The target is mitochondrial glutaredoxin-2.

Target sequence: MGSQSTKIVRTTKMASSADVQLFIKKAVTDNKVVVFSKSYCPYCTMAKEVFQKVKQPMTVIELDERDDGAVIQDTLAQMTGFRTVPQVFINGNCVGGGTDVKALYSSGKLEPMLIG

Starting nanobody, numbered sequentially along the chain: QVQLVESGGGLVQAGGSLRLSCAASGFTRGTYVMAWFRRAPGKEREFVAAIGLVLGITYYADSVKGRFTISRDHAKNTVSLQMNSLRPEDTAVYYCAASRTPSRRYYDEEIYDYWGQGTRVTVSA

The two are predicted to dock like this:
């Protein structure tokens, strides 16, 4: 086996789980409604349409349109306990995915959560 | 039903420390925030600290910032308040509270649906 010559290899440091956690926490703290999304996901569209219907501005983070999207999704899964998109946050708190948002809307519980 | 039980109160000299614990049971989906409030003799109950239960984001009253630390023990479903550099002004009954509302108004007791019975903290000069 040929010996590997000594190379100066700078390993590109991937964003750490801690760095991504800070990004997620800052995003949900700075914005009233945050939707972690993938642009073609039907359940992501469902969640967005609910917020549009109640005229609530939202911050959408499209994971499929970011280089670090996969790391963000993995970190969200660790923090929230589920991997699927969308992951929806209101006032810094995870309220679930698209079906959860629709259920909150249909039951009349969503709009009170958006006050304050 | 969510039930909250505080422990860890007592008598301590100024400059000392205490750790309060709040054991939560009966948690169901949709509990978002836990907090500590306190009521000093002759005063209204006031906000001390809060923590979001999923992401662990913390909030503090200005009067305790830098001295008190709220934390969550995931394994035991408890929330704790580490109180350092205690002052006589910290003397109060401390209450644990929990909210089913994802509100930014952590300081407002009206958002909290469940309350413990309280634990007394006395800080002597």
């Amino acid at each position: 086996m040929g010996s590997q010559s000594t190379k100066i290899v700078r390993t590109t440091k991937m964003a750490s789980s801690a760095d991504v956690q800070l990004f997620i926490k800052k995003a949900v703290t700075d914005n009233k409604v945050v939707v972690f999304s993938k642009s073609y996901c039907p359940y992501c569209t469902m969640a967005k349409e609910v917020f549009q219907k109640v005229k609530q501005p939202m911050t959408v983070i499209e994971l499929d349109e970011r280089d670090d999207g996969a790391v963000i999704q993995d970190t969200l899964a660790q923090m929230t306990g589920f991997r699927t998109v969308p992951q929806v946050f209101i006032n810094g708190n995870c309220v679930g995915g698209g079906t959860d948002v629709k259920a909150l809307y249909s039951s009349g519980k969503l709009e009170p959560m958006l006050i304050g | 039903q969510v039930q909250l039980v505080e422990s860890g109160g007592g008598l301590v000299q100024a400059g000392g420390s205490l750790r309060l614990s709040c054991a939560a049971s009966g948690f169901t989906r949709g509990t978002y925030v836990m907090a500590w409030f306190r009521r000093a003799p002759g005063k209204e109950r006031e906000f001390v600290a809060a923590i979001g239960l999923v992401l662990g984001i913390t909030y503090y009253a200005d009067s305790v910032k830098g001295r008190f630390t709220i934390s969550r023990d995931h394994a035991k479903n408890t929330v704790s308040l580490q109180m350092n550099s205690l002052r006589p002004e910290d003397t109060a009954v401390y209450y644990c509270a929990a909210s089913r509302t994802p509100s930014r108004r952590y300081y407002d007791e009206e958002i909290y649906d469940y309350w413990g019975q309280g634990t007394r903290v006395t800080v002597s000069a």

All structures and binding outcomes here were computed by a model, and none was measured in an experiment.

## Design 1: P to Y at position 102

For P to Y at position 102, in the binder's CDR3 loop, predicted binding was lower than for the reference, meaning the best design so far, which was still the starting nanobody. The proline had rested against target residues N93 and M113, while its backbone formed a hydrogen bond to the target's N91.

With tyrosine, the binder could not be placed reliably on the target. Proline is compact and restricts the backbone, so a large aromatic replacement may have disturbed both the local fit and the shape of the loop.

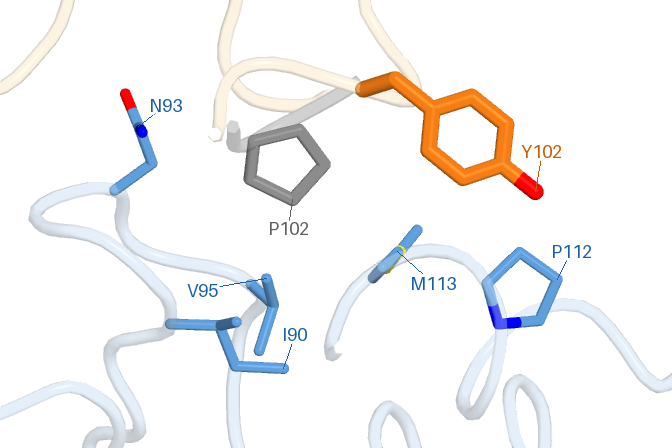
P to Y at binder position 102, overlaid on the reference pose, with the old side chain in gray, the new one in orange and target residues I90, N93, V95, P112 and M113 in blue. These views use one predicted model apiece and draw its polar contacts as dashes; the description keeps to bonds found in a majority of the models.

## Design 2: Y to K at position 32

Between the reference and the variant with Y to K at position 32, the better predicted binder was the reference. In CDR1, the binder's Y32 had lain against N93 and V95, on a strand of the target. The lysine variant had no dependable modelled pose. A flat ring can cover an exposed strand in a way that a thin, charged chain cannot, which plausibly accounted for the loss.

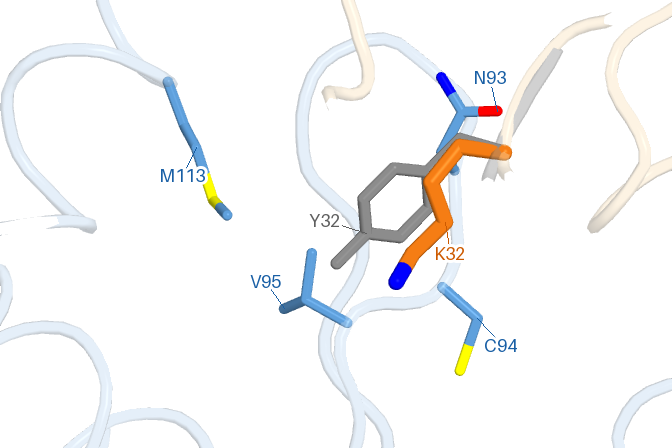
Y to K at binder position 32, overlaid on the reference pose beside target residues N93, C94, V95 and M113.

## Design 3: P to R at position 102

Substituting P to R at position 102 was expected to lower affinity for the target. Where proline had met the target's N91, N93 and M113, arginine gave no trustworthy arrangement to inspect. Arginine and tyrosine differ in charge and shape, but both are bulkier than proline and neither constrains the backbone as it does, suggesting a shared cause.

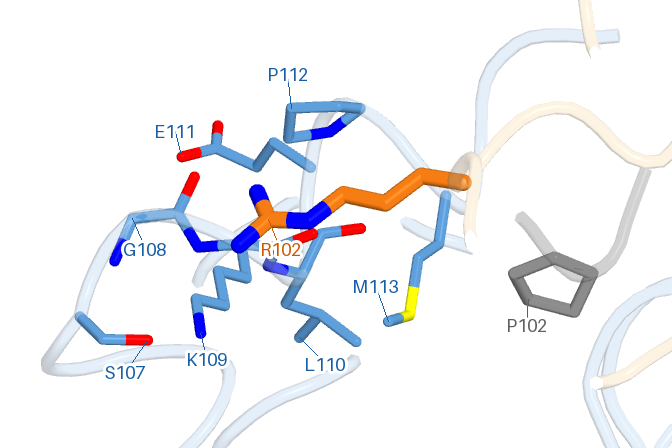
P to R at binder position 102, superimposed on the reference pose, with target residues S107 through M113.

## Design 4: G to Y at position 52

The variant with G to Y at position 52 was predicted to bind more tightly than the reference. Glycine at this CDR2 position had only grazed the target's N93. Tyrosine settled against both G92 and N93, where a target loop runs into a strand.

Because the target's G92 has no side chain, its backbone can offer a flat resting place for an aromatic ring, and the tyrosine probably filled space left empty before. This design became the reference.

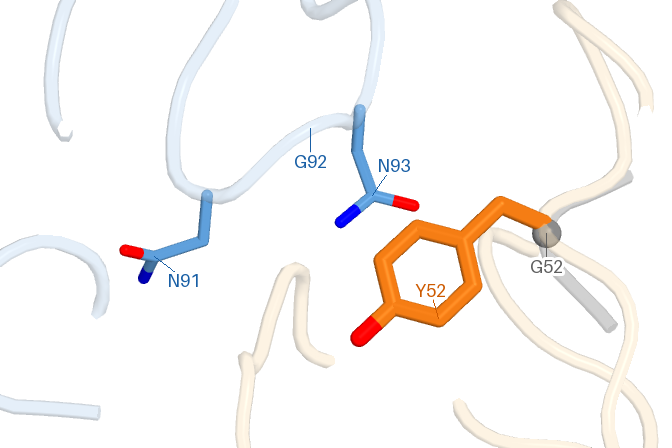
G to Y at binder position 52, with target residues N91, G92 and N93.

## Design 5: S to D at position 103

With S to D at position 103, computed binding was far lower. This CDR3 serine had made only glancing contact with the target's N91, N93 and G116, yet the aspartate variant could not be positioned with confidence. One reading is that the site had little room for anything larger than serine, and that partly burying a charge added to the cost.

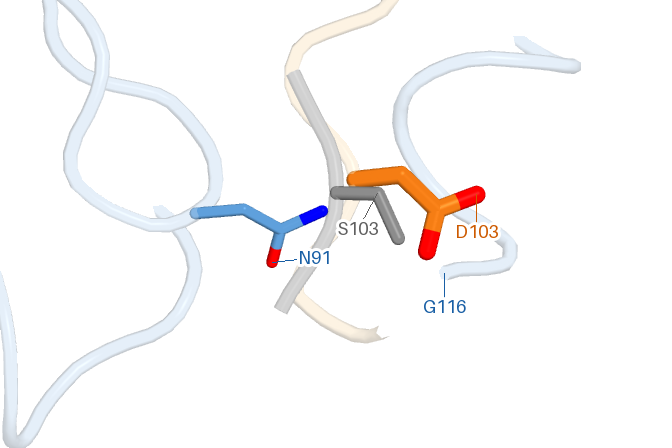
S to D at binder position 103, with target residues N91 and G116.

## Design 6: Y to D at position 32

Of the reference and the variant with Y to D at position 32, the reference was by far the better predicted binder. Tyrosine had covered the target's N93 and V95, whereas aspartate left the binding mode uncertain. With both a positive and a negative replacement faring poorly, the likelier problem was the loss of the large ring rather than the sign of the charge.

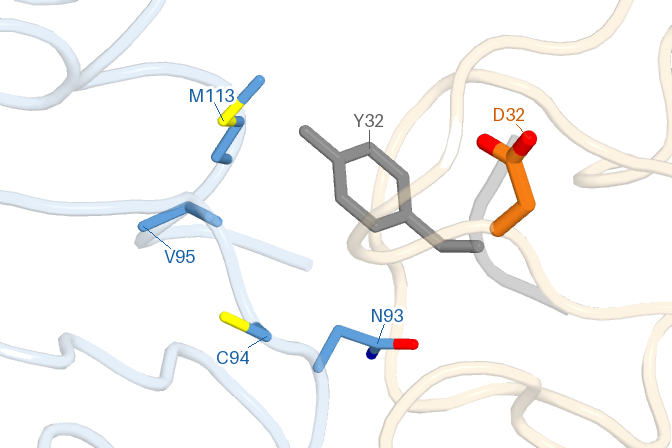
Y to D at binder position 32, overlaid on the reference pose near target residues N93, C94, V95 and M113.

## Design 7: V to T at position 33

Substituting V to T at position 33, in CDR1, was expected to raise affinity greatly. Valine and threonine alike only brushed the target's N93, although the binder's neighboring Y32 gained a contact with the target's C94.

Threonine keeps valine's branched shape but trades a methyl group for a hydroxyl, which may have suited the polar surroundings or subtly adjusted the loop. The contacts did not explain so large a gain. The design became the reference, carrying both T33 and Y52.

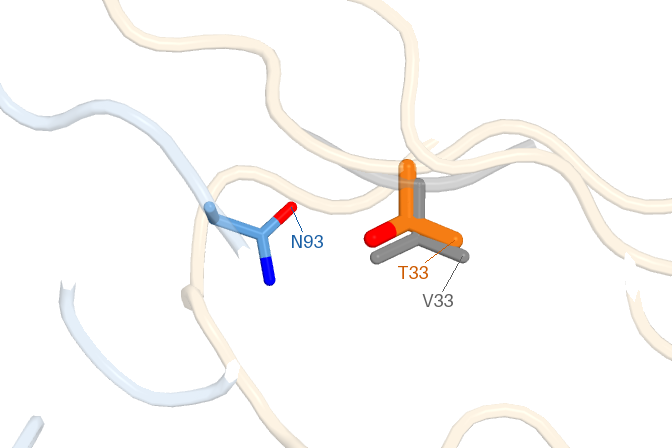
V to T at binder position 33, with target residue N93.

## Design 8: G to E at position 56

The variant with G to E at position 56 was modelled as binding more tightly than the reference. This CDR2 position stayed at the fringe of the target's K25 before and after, while the binder's Y32 lost its contact with the target's C94.

Glutamate might have drawn on a longer-range attraction to the lysine, but no salt bridge appeared, so the reason remained uncertain. E56 was carried forward with T33 and Y52 in the new reference.

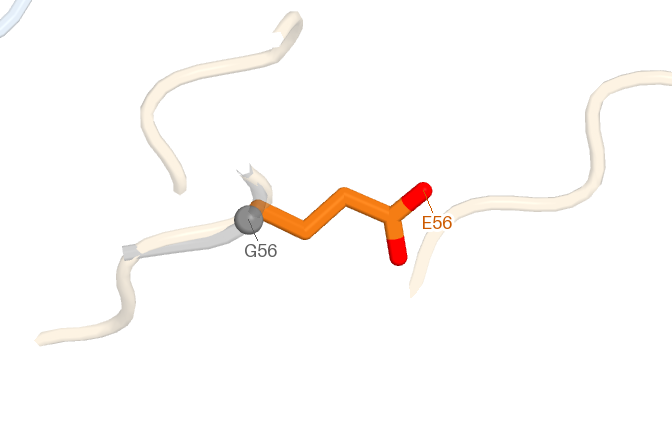
G to E at binder position 56, with no target residue near enough to be drawn.

## Design 9: P to L at position 102

For P to L at position 102, predicted binding fell sharply. In the reference, the proline nestled against the target's I90, N93 and M113 and kept its backbone hydrogen bond to N91. Leucine yielded no convincing pose, even though it is usually a good partner for isoleucine and methionine. Hydrophobicity alone therefore seemed insufficient, pointing again to proline's compact shape and rigid backbone.

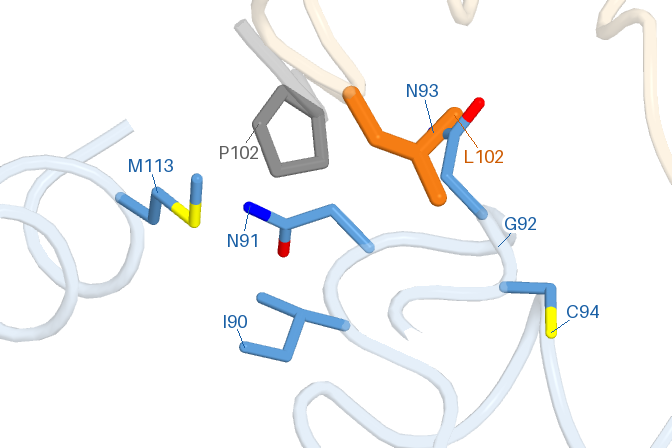
P to L at binder position 102, laid over the reference pose, with target residues I90 through C94 and M113.

## Design 10: R to T at position 104

When R to T at position 104 was compared with the reference, the predictions strongly favored the reference. The CDR3 arginine had stretched along K32 and N91, both in target loops, and hydrogen-bonded to N91. Threonine still touched N91 but lost that bond and the contact with K32.

Since the target's K32 is itself positively charged, arginine's value here probably lay in its reach and hydrogen bonding.

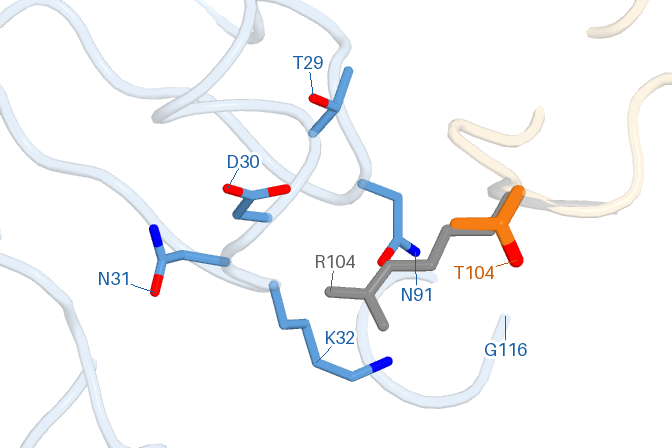
R to T at binder position 104, with target residues T29, D30, N31, K32, N91 and G116.

## Design 11: S to I at position 103

Substituting S to I at position 103 was expected to lower affinity substantially. Serine had skimmed the target's N91 and N93, while isoleucine pressed against its G116. Elsewhere, binder Y32 parted from target M113, binder P102 from target I90, and binder R104 from target K32.

The larger side chain seemed to gain its own contact by pushing other residues out of place. Taken with the aspartate result, this suggested that position 103 needed to stay small.

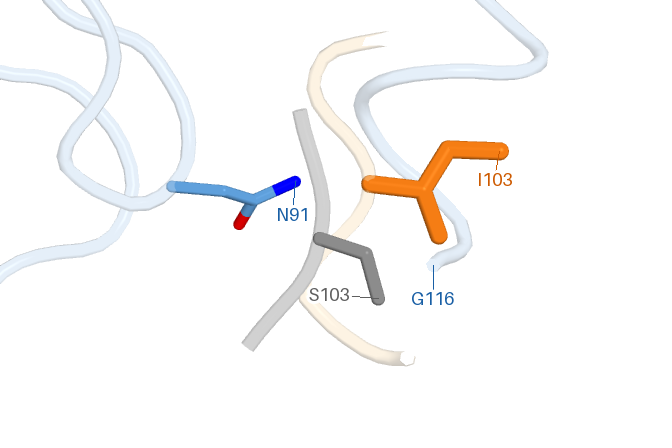
S to I at binder position 103, with target residues N91 and G116.

## Design 12: Y to H at position 32

The variant with Y to H at position 32 was predicted to bind much less tightly than the reference. Histidine preserved the contacts with the target's N93 and V95 and added a hydrogen bond to the backbone of its C94, but it no longer reached M113.

The new bond apparently could not make up for a smaller, more polar ring. As with lysine and aspartate, the missing feature was probably tyrosine's broad surface for hydrophobic contact.

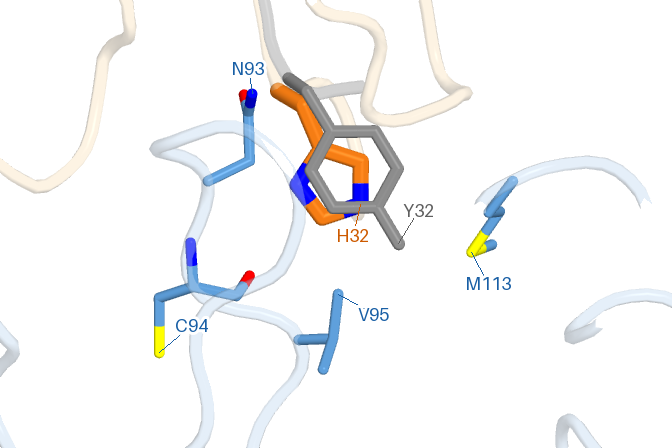
Y to H at binder position 32, with target residues N93, C94, V95 and M113.

## Design 13: D to A at position 113

For D to A at position 113 of the binder, predicted binding held about steady. Neither side chain at this CDR3 position made lasting contact with the target, which likely explained why removing a charge mattered so little. The reference stayed as it was and kept its aspartate.

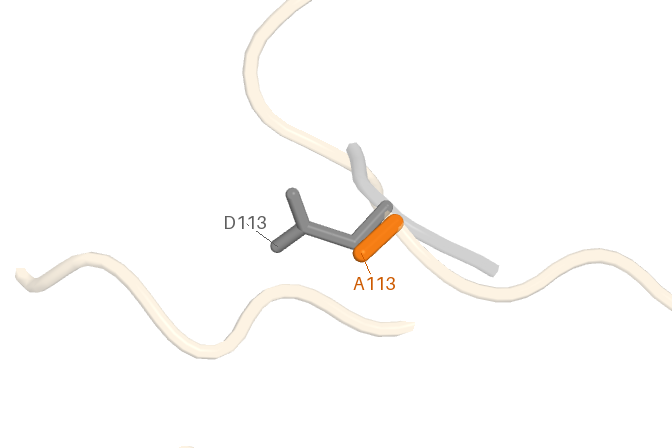
D to A at binder position 113, with no target residue close enough to show.

## Design 14: Y to H at position 52

Between the reference and the variant with Y to H at position 52, the reference was the better modelled binder by a wide margin. Tyrosine had lain across the target's G92 and N93, while histidine left the complex without a well-defined pose. Tyrosine had now outperformed both glycine and histidine, suggesting that this patch rewarded a large ring specifically.

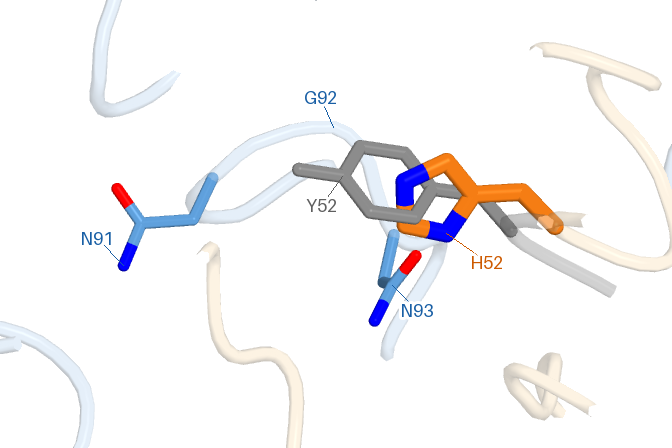
Y to H at binder position 52, with target residues N91, G92 and N93.

## Design 15: E to D at position 56

Substituting E to D at position 56 was expected to reduce affinity. Both side chains had only marginal contact with the target's K25, so the contacts offered no explanation. Since the charge was unchanged, glutamate's extra length or different backbone preferences may have mattered. The reference kept E56.

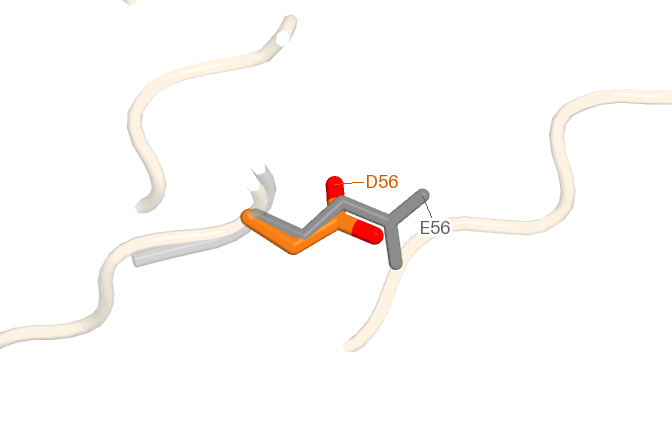
E to D at binder position 56, with no target residue within drawing range.

## What this target wants from a binder

The best design overall was design 8, which combined V to T at position 33, G to Y at position 52 and G to E at position 56. Its predicted binding was far better than that of the starting nanobody, and its interface was modelled with confidence.

Final sequence: QVQLVESGGGLVQAGGSLRLSCAASGFTRGTYTMAWFRRAPGKEREFVAAIYLVLEITYYADSVKGRFTISRDHAKNTVSLQMNSLRPEDTAVYYCAASRTPSRRYYDEEIYDYWGQGTRVTVSA

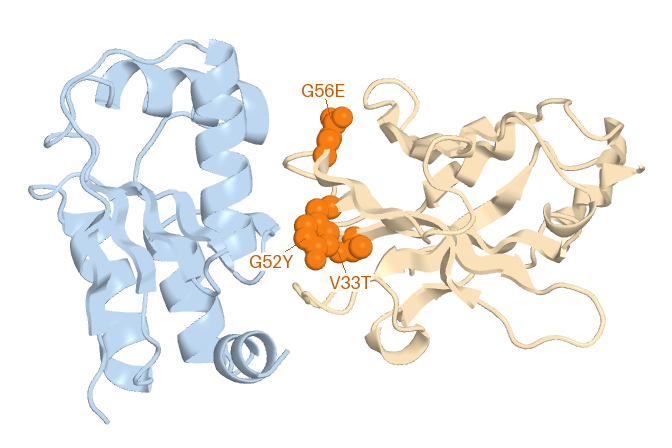
The whole final complex, with the target in pale blue, the binder in pale orange and the side chains that differ from the start as orange spheres.

The predictions favored a close fit around the target's I90 to V95 stretch and nearby M113. On the binder, that meant broad tyrosine rings at positions 32 and 52, a compact proline at 102, and a long, hydrogen-bonding arginine at 104. Among the lightly contacting positions, they preferred a small serine at 103, threonine over valine at 33, and glutamate over glycine or aspartate at 56.

Hydrophobic CDR2 residues extended the modelled interface: binder V54 met target T80 and C94, binder L55 met target V28, M79 and F89, and binder I57 met target K25 and T29. The binder's R29 also formed a salt bridge with the target's D100. None of these binder positions was varied, so their preferences remained untested.

The predictions argued against replacing the binder's P102, trading either tyrosine for histidine, putting a charge at 32, enlarging 103 or shortening 104. They favored keeping the central fit intact over adding a hydrogen bond or contact at its expense.